Q: What is the target, and where does the binder sit?

A: The target is guanylate kinase, which transfers a phosphate from ATP to GMP. A helical minibinder of 69 residues lies across a site made of helix, strand and loop residues. All structures and effects on binding here are computed predictions, not measurements.

Q: Here is the target sequence: MRRGVLLYGPPAAGKDTVTAALTELDSGYVLFPRLKIGTGKTRGYRMGTPEQLADLEARGDVIYRNDRYGNVYVVDRPGLDDVLDGGRTPVVHLGQMAGVERVAALFPARWVRVLLWCSKETTARRSPGRGDTDTVARLAAWDATQADLADHPQAGWELRIDTETTAPREAARSIDHLVRSTSSGS

And here is the starting binder, our first parent sequence: MSYREIMEAFLDEFKEFLEENPEIAEQPEVAADIAQLEYLASLMNSDLTEEEENDIIYEFVEILEDYMF

A model of the two together, with the target as the first chain:
């Protein structure tokens, strides 16, 4: 049975922390390395070329393409197949609801869709800087996520986790329970 | 303070972090990330909707989160 996890939430919601806790619980959970075309950070990605992306597009193998200010992030069929062929469970980080919807609809797997969130007040407290500018920027990012969610009111979540009150290990156990469940969630 | 000024001040904080963490600063992708952060700040202007501004800031914060958490 092919199964996966879609983690959605604003910056500072704890997507990396929850993913690390999932991998600690069961090493079969792996961060899905999206294909990245562009510059900057490479950790956590498969770095690709425009030619590779064009080849994937020609084959109909692009599940979700996300163009972000000069960088392109791709959830591709061969990438998901490679993770799943080993019996592993991909954990896909998504920052926009369009990605959650496209991956869940277009790639055949049992997806556990997880909304990670925290209150605006908690987001402010989790900011590493003490200056007002750091806090304002993080709250604007939080507002972007709320607007994105508001634009998708029909979104279905197998799990909603308030990271203010749920520790990463507890969140991981809840997600793992749903991944192992034989009953369908809706 | 404009969103561009806020982003530039936050980028200054990141540069201070790099001075305190030279092993991170030496990574080859850091120069490209700084260039991207500067580019994102340069996109801020008075013609943007709040939604557009927040989306740019979202991307800015995403880049910094991996270094400063």

What does the binder change D55->A do?

A: Predicted affinity decreases. D55, in helix 4, forms a salt bridge with target R68, and both hydrogen-bonds to and rests against target Y69. Alanine manages only a backbone hydrogen bond to target R68, which suggests that the carboxylate matters here.

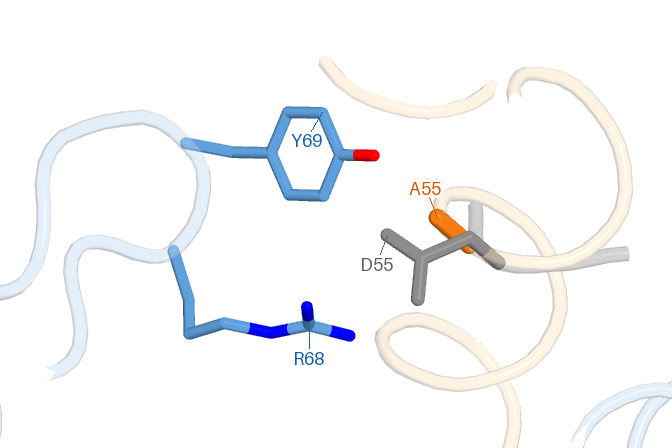
D55->A beside target R68 and Y69, with the old side chain gray, the new one orange and target residues blue. These views use one predicted model apiece and draw its polar contacts as dashes; the discussion ignores those that don't recur across predictions.

Q: What about E65->I?

A: Predicted affinity is about the same, so the parent sequence stays. In helix 4, E65 touches target P11 and A12 and hydrogen-bonds to the latter's backbone. Isoleucine gives up that bond and lies against target A12 and R138, perhaps a roughly even trade.

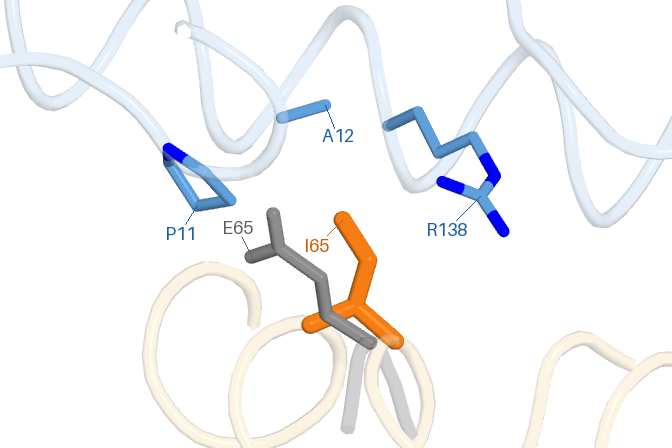
E65->I with target P11, A12 and R138.

Q: How does Y39->N + L40->E + E51->N + M68->W fare?

A: This variant decreases predicted affinity. Y39 and L40 in helix 3 both lean on target Y69, whereas N39 only grazes it, and E40, N51 and W68 find no lasting contact. Lost hydrophobic cover for that tyrosine is a plausible cause, though no change is isolated.

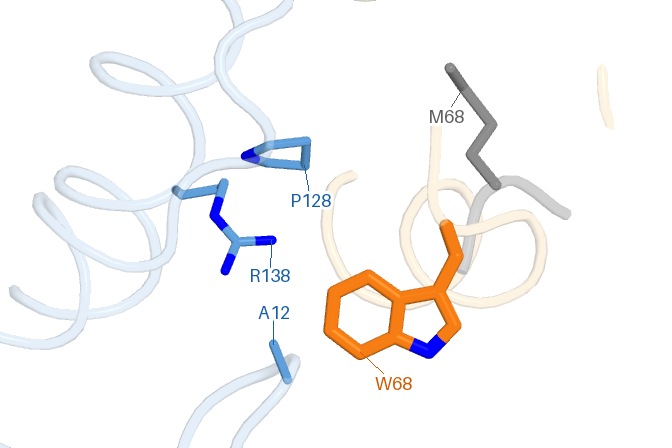
M68->W with target A12, P128 and R138.

Q: And E59->P?

A: Predicted affinity decreases sharply. E59 in helix 4 lies against target R68 and Y69, forming a salt bridge with the arginine. The variant cannot be placed reliably on the target. Proline removes the charge and probably also distorts the helix.

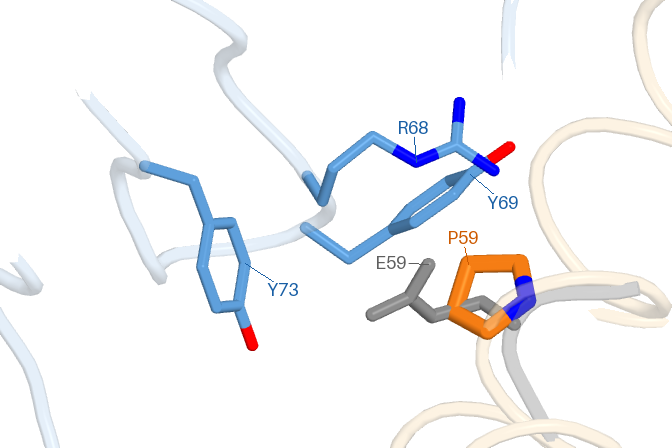
E59->P, overlaid on the parent's pose, with target R68, Y69 and Y73.

Q: What happens with F10->Y + E29->K + E51->D + D66->H?

A: There is a large decrease in predicted affinity, and no trustworthy bound structure emerges. In the parent sequence, F10 meets target D134 and A137, E29 meets target G40 and K41, and D66 forms a salt bridge with that lysine. Replacing both acids near it, one with a positive charge, may be costly, but the other changes could contribute.

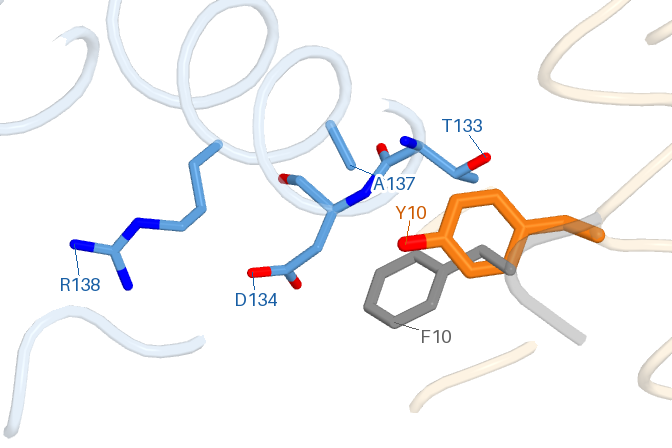
F10->Y with target T133, D134, A137 and R138.

Q: What does M68->F do?

A: It leaves predicted affinity essentially unchanged. M68, in the binder's terminal loop, just brushes target P128. Phenylalanine settles against that proline, and binder E20 gains a salt bridge with target R130, while binder N54 loses target A140. The added contacts bring no clear benefit, and the change is not kept.

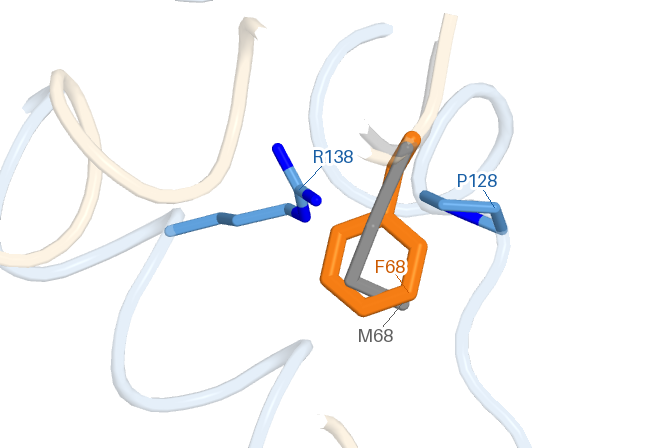
M68->F with target P128 and R138.

Q: And E29->D + E51->R + E59->N + F69->H?

A: Predicted affinity holds about level, and the parent sequence stays. D29 hydrogen-bonds to target T42, and R51 turns a like-charge pairing with target D151 into a salt bridge. Meanwhile, N59 loses the bridge to target R68, and H69 gives up the phenylalanine's snug contact with target A12, P128 and R138. Gains and losses may cancel.

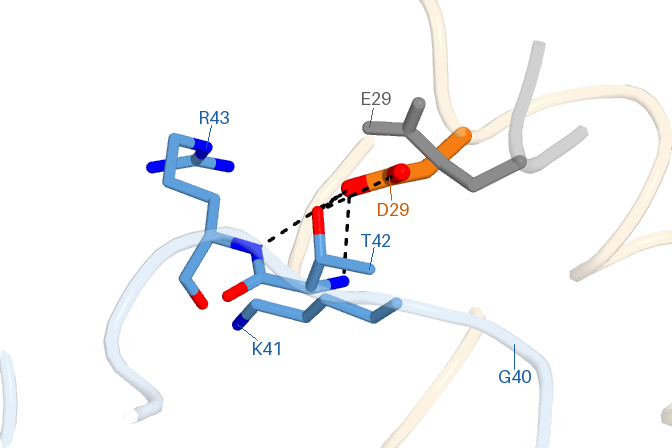
E29->D with target G40, K41, T42 and R43.

Q: What about E59->H?

A: Predicted affinity decreases greatly. Histidine still touches target R68 and Y69 but forms no salt bridge, and binder D55 no longer rests against that tyrosine. Since the variant with asparagine also lacks the bridge, charge may be only part of the explanation: the ring may fit poorly, or asparagine's accompanying changes may compensate.

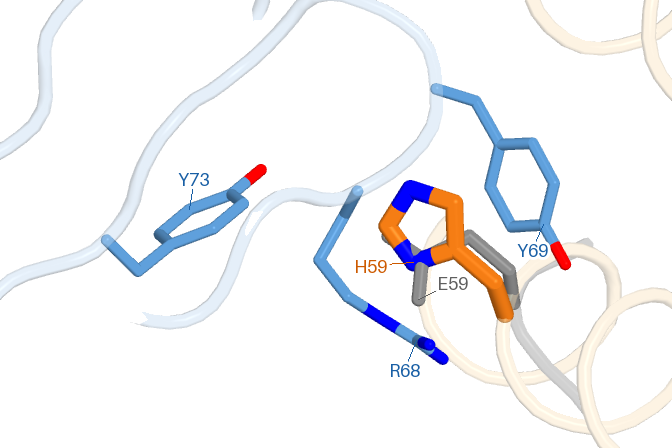
E59->H with target R68, Y69 and Y73.

Q: How does E51->L + Y58->H + D66->G + Y67->W fare?

A: Predicted affinity increases, and this variant becomes the parent sequence. All four changes lie in helix 4. L51 removes an acid near target D151, and G66 removes one near target D16. G66 also trades a salt bridge with target K41 for a backbone hydrogen bond, while W67 lies against that lysine, where Y67 has no stable contact.

H58 keeps target P11, A141 and A144, and hydrogen-bonds to target T145 instead of the backbone of target G95. Less repulsion and new packing could both help, but no single change can take the credit.

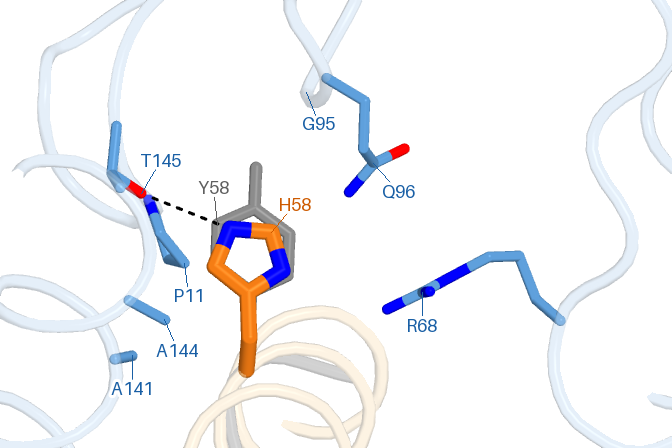
Y58->H with target P11, G95, A141, A144 and T145.

Q: What does I6->V do?

A: Predicted affinity hardly moves, so I6 stays. In helix 1, the smaller valine keeps isoleucine's contacts with target T133 and V136 and adds target A137. Either branched hydrophobic residue seems to suit this patch.

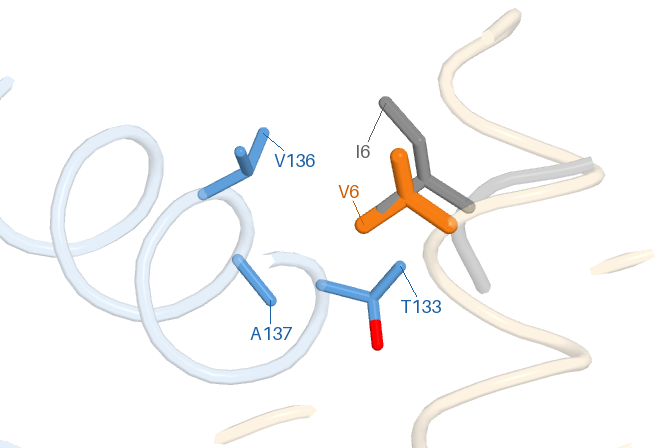
I6->V with target T133, V136 and A137.

Q: And A9->V?

A: There is no appreciable difference in predicted affinity, and A9 is retained. Both residues touch target T133 from helix 1, so the extra bulk finds no new partner.

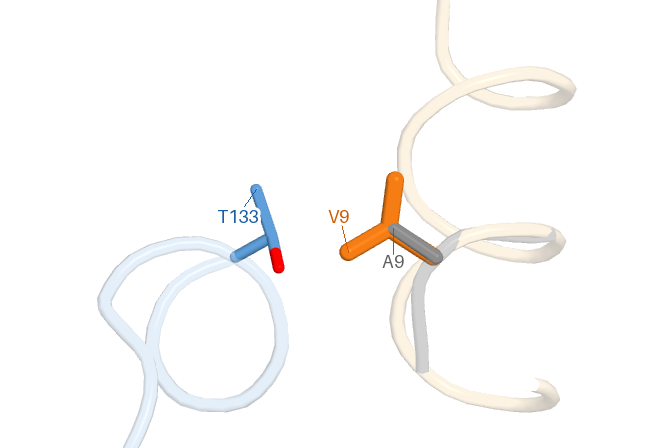
A9->V with target T133.

Q: What happens with L40->N + L43->F + L51->T + E59->K?

A: Predicted affinity decreases steeply, and the binder's placement becomes uncertain. In the parent sequence, L40, L43 and E59 gather around target Y69, while L51 skims target A147. Lysine would put a positive charge beside target R68, and the helix 3 changes could disturb the fit around the tyrosine, but both reasons are inferences.

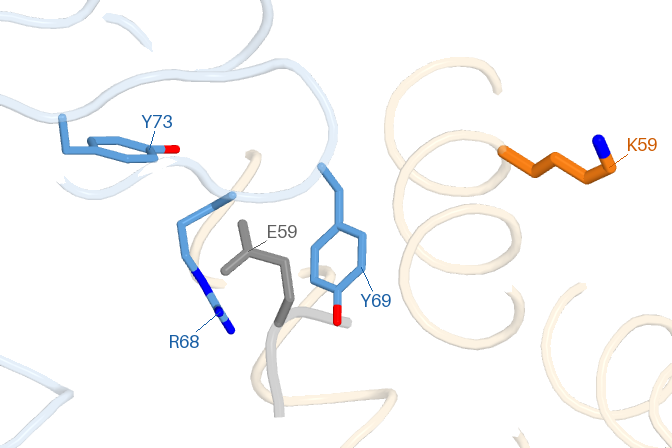
E59->K, overlaid on the parent's pose, with target R68, Y69 and Y73.

Q: What about I6->V + E13->R + Q36->I + E59->D?

A: The result is a large decrease in predicted affinity. R13 gains a salt bridge with target D134 but sits near the positive target R130. I36 loses glutamine's hydrogen bond to the backbone of target Y69. The shorter D59 keeps the bridge to target R68, so that bridge alone is evidently not enough. I6->V is neutral by itself, which points toward the other changes without separating them.

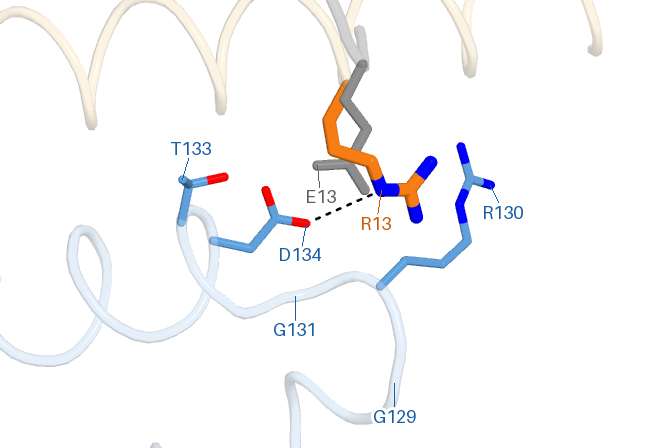
E13->R with target R130, T133 and D134.

Q: What does M68->G do?

A: It increases predicted affinity and is carried into the parent sequence. Neither residue holds a contact with the target here, so direct contacts do not explain the gain. Elsewhere, hydrogen bonds appear between binder E13 and target T133, and between the backbone of binder F69 and target R138. Binder H58 loses its bond to target T145, and D55 its packing against target Y69. Glycine's flexibility may let the tail settle more comfortably.

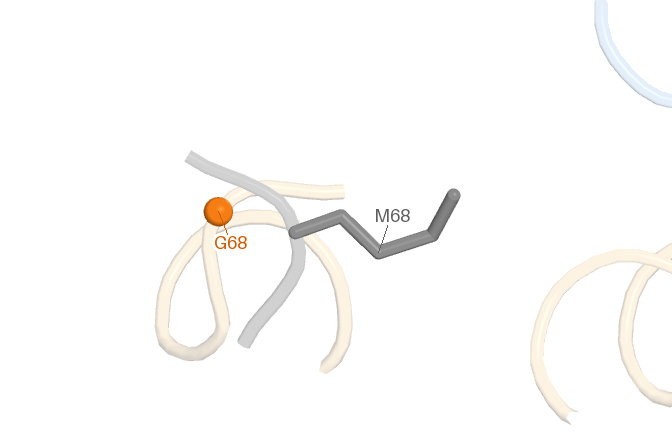
M68->G, with no target residue near enough to be drawn.

Q: And N54->W + D55->V + E59->W + W67->D?

A: Predicted affinity decreases severely, with no dependable model of the complex. The variant removes both acids that pair with target R68, and the tryptophan lying on target K41. It also puts a bulky ring where N54 meets target A140 and A144. Any of these could contribute.

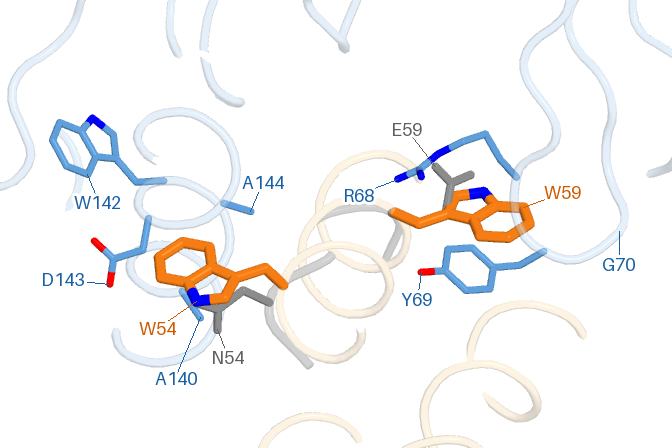
N54->W + E59->W, overlaid on the parent's pose, with target R68, Y69, A140 and A144.

Q: How does A9->V + A32->D + L43->K + W67->F fare?

A: Predicted affinity decreases by a wide margin, and no convincing bound arrangement appears. A9->V alone is neutral in an earlier parent sequence, so suspicion falls on the rest. Charges arrive where A32 grazes target T39 and G40 and where L43 covers target Y69, and a smaller ring replaces W67 beside target K41.

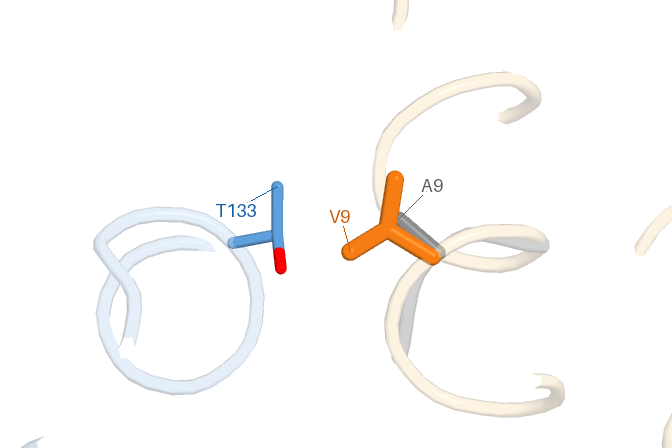
A9->V, overlaid on the parent's pose, with target T133.

Q: What about V61->L?

A: Predicted affinity is much the same, and V61 stays. From helix 4, valine nestles among target P11, A137, R138 and A141, and leucine keeps all but the last. Binder E62 gains a salt bridge with target K15 while F69 loses its hydrogen bond to target R138, shifts that may offset each other.

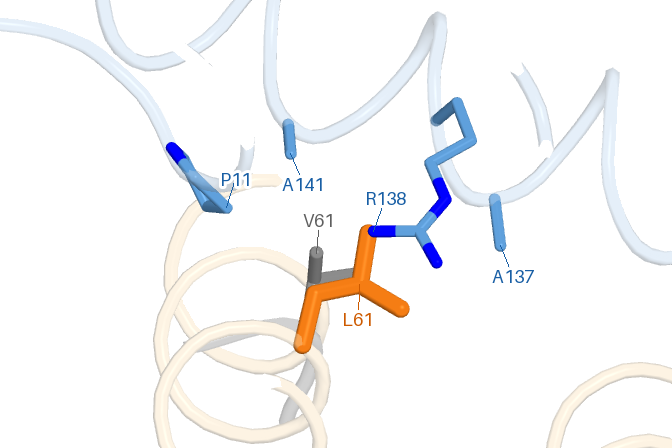
V61->L with target P11, A137, R138 and A141.

Q: Which design is best overall?

A: It carries E51->L + Y58->H + D66->G + Y67->W + M68->G, which together increase predicted affinity over the start.

Its sequence is: MSYREIMEAFLDEFKEFLEENPEIAEQPEVAADIAQLEYLASLMNSDLTELEENDIIHEFVEILEGWGF

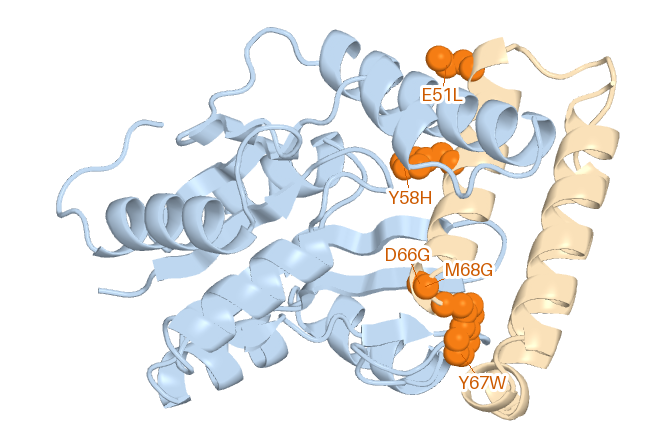
The whole final complex, with the target pale blue, the binder pale orange and side chains that differ from the start as orange spheres.

Q: What does this target want from a binder?

A: The predictions favor acids at binder positions 55 and 59 facing target R68, with binder Y39, L40, L43 and I56 around target Y69 and Q36 bonded to its backbone. Single changes support D55 and E59, although one combined variant tolerates N59. The evidence for the helix 3 residues comes only from grouped changes.

Along the target helix from T133 to A144, the modelled interface uses mostly hydrophobic binder residues, including I6, F10, I57 and V61, with some latitude in size at 6 and 61. Binder E29 and D33 hydrogen-bond to the target loop at K41 and T42. The predictions also favor glycine at binder position 68 and, as a set, L51, H58, G66 and W67, which remove acids near target acids and lay a large ring on target K41.

They disfavor proline or histidine at binder position 59, alanine at 55, and combinations that put polar or charged residues in place of the hydrophobic cover on target Y69.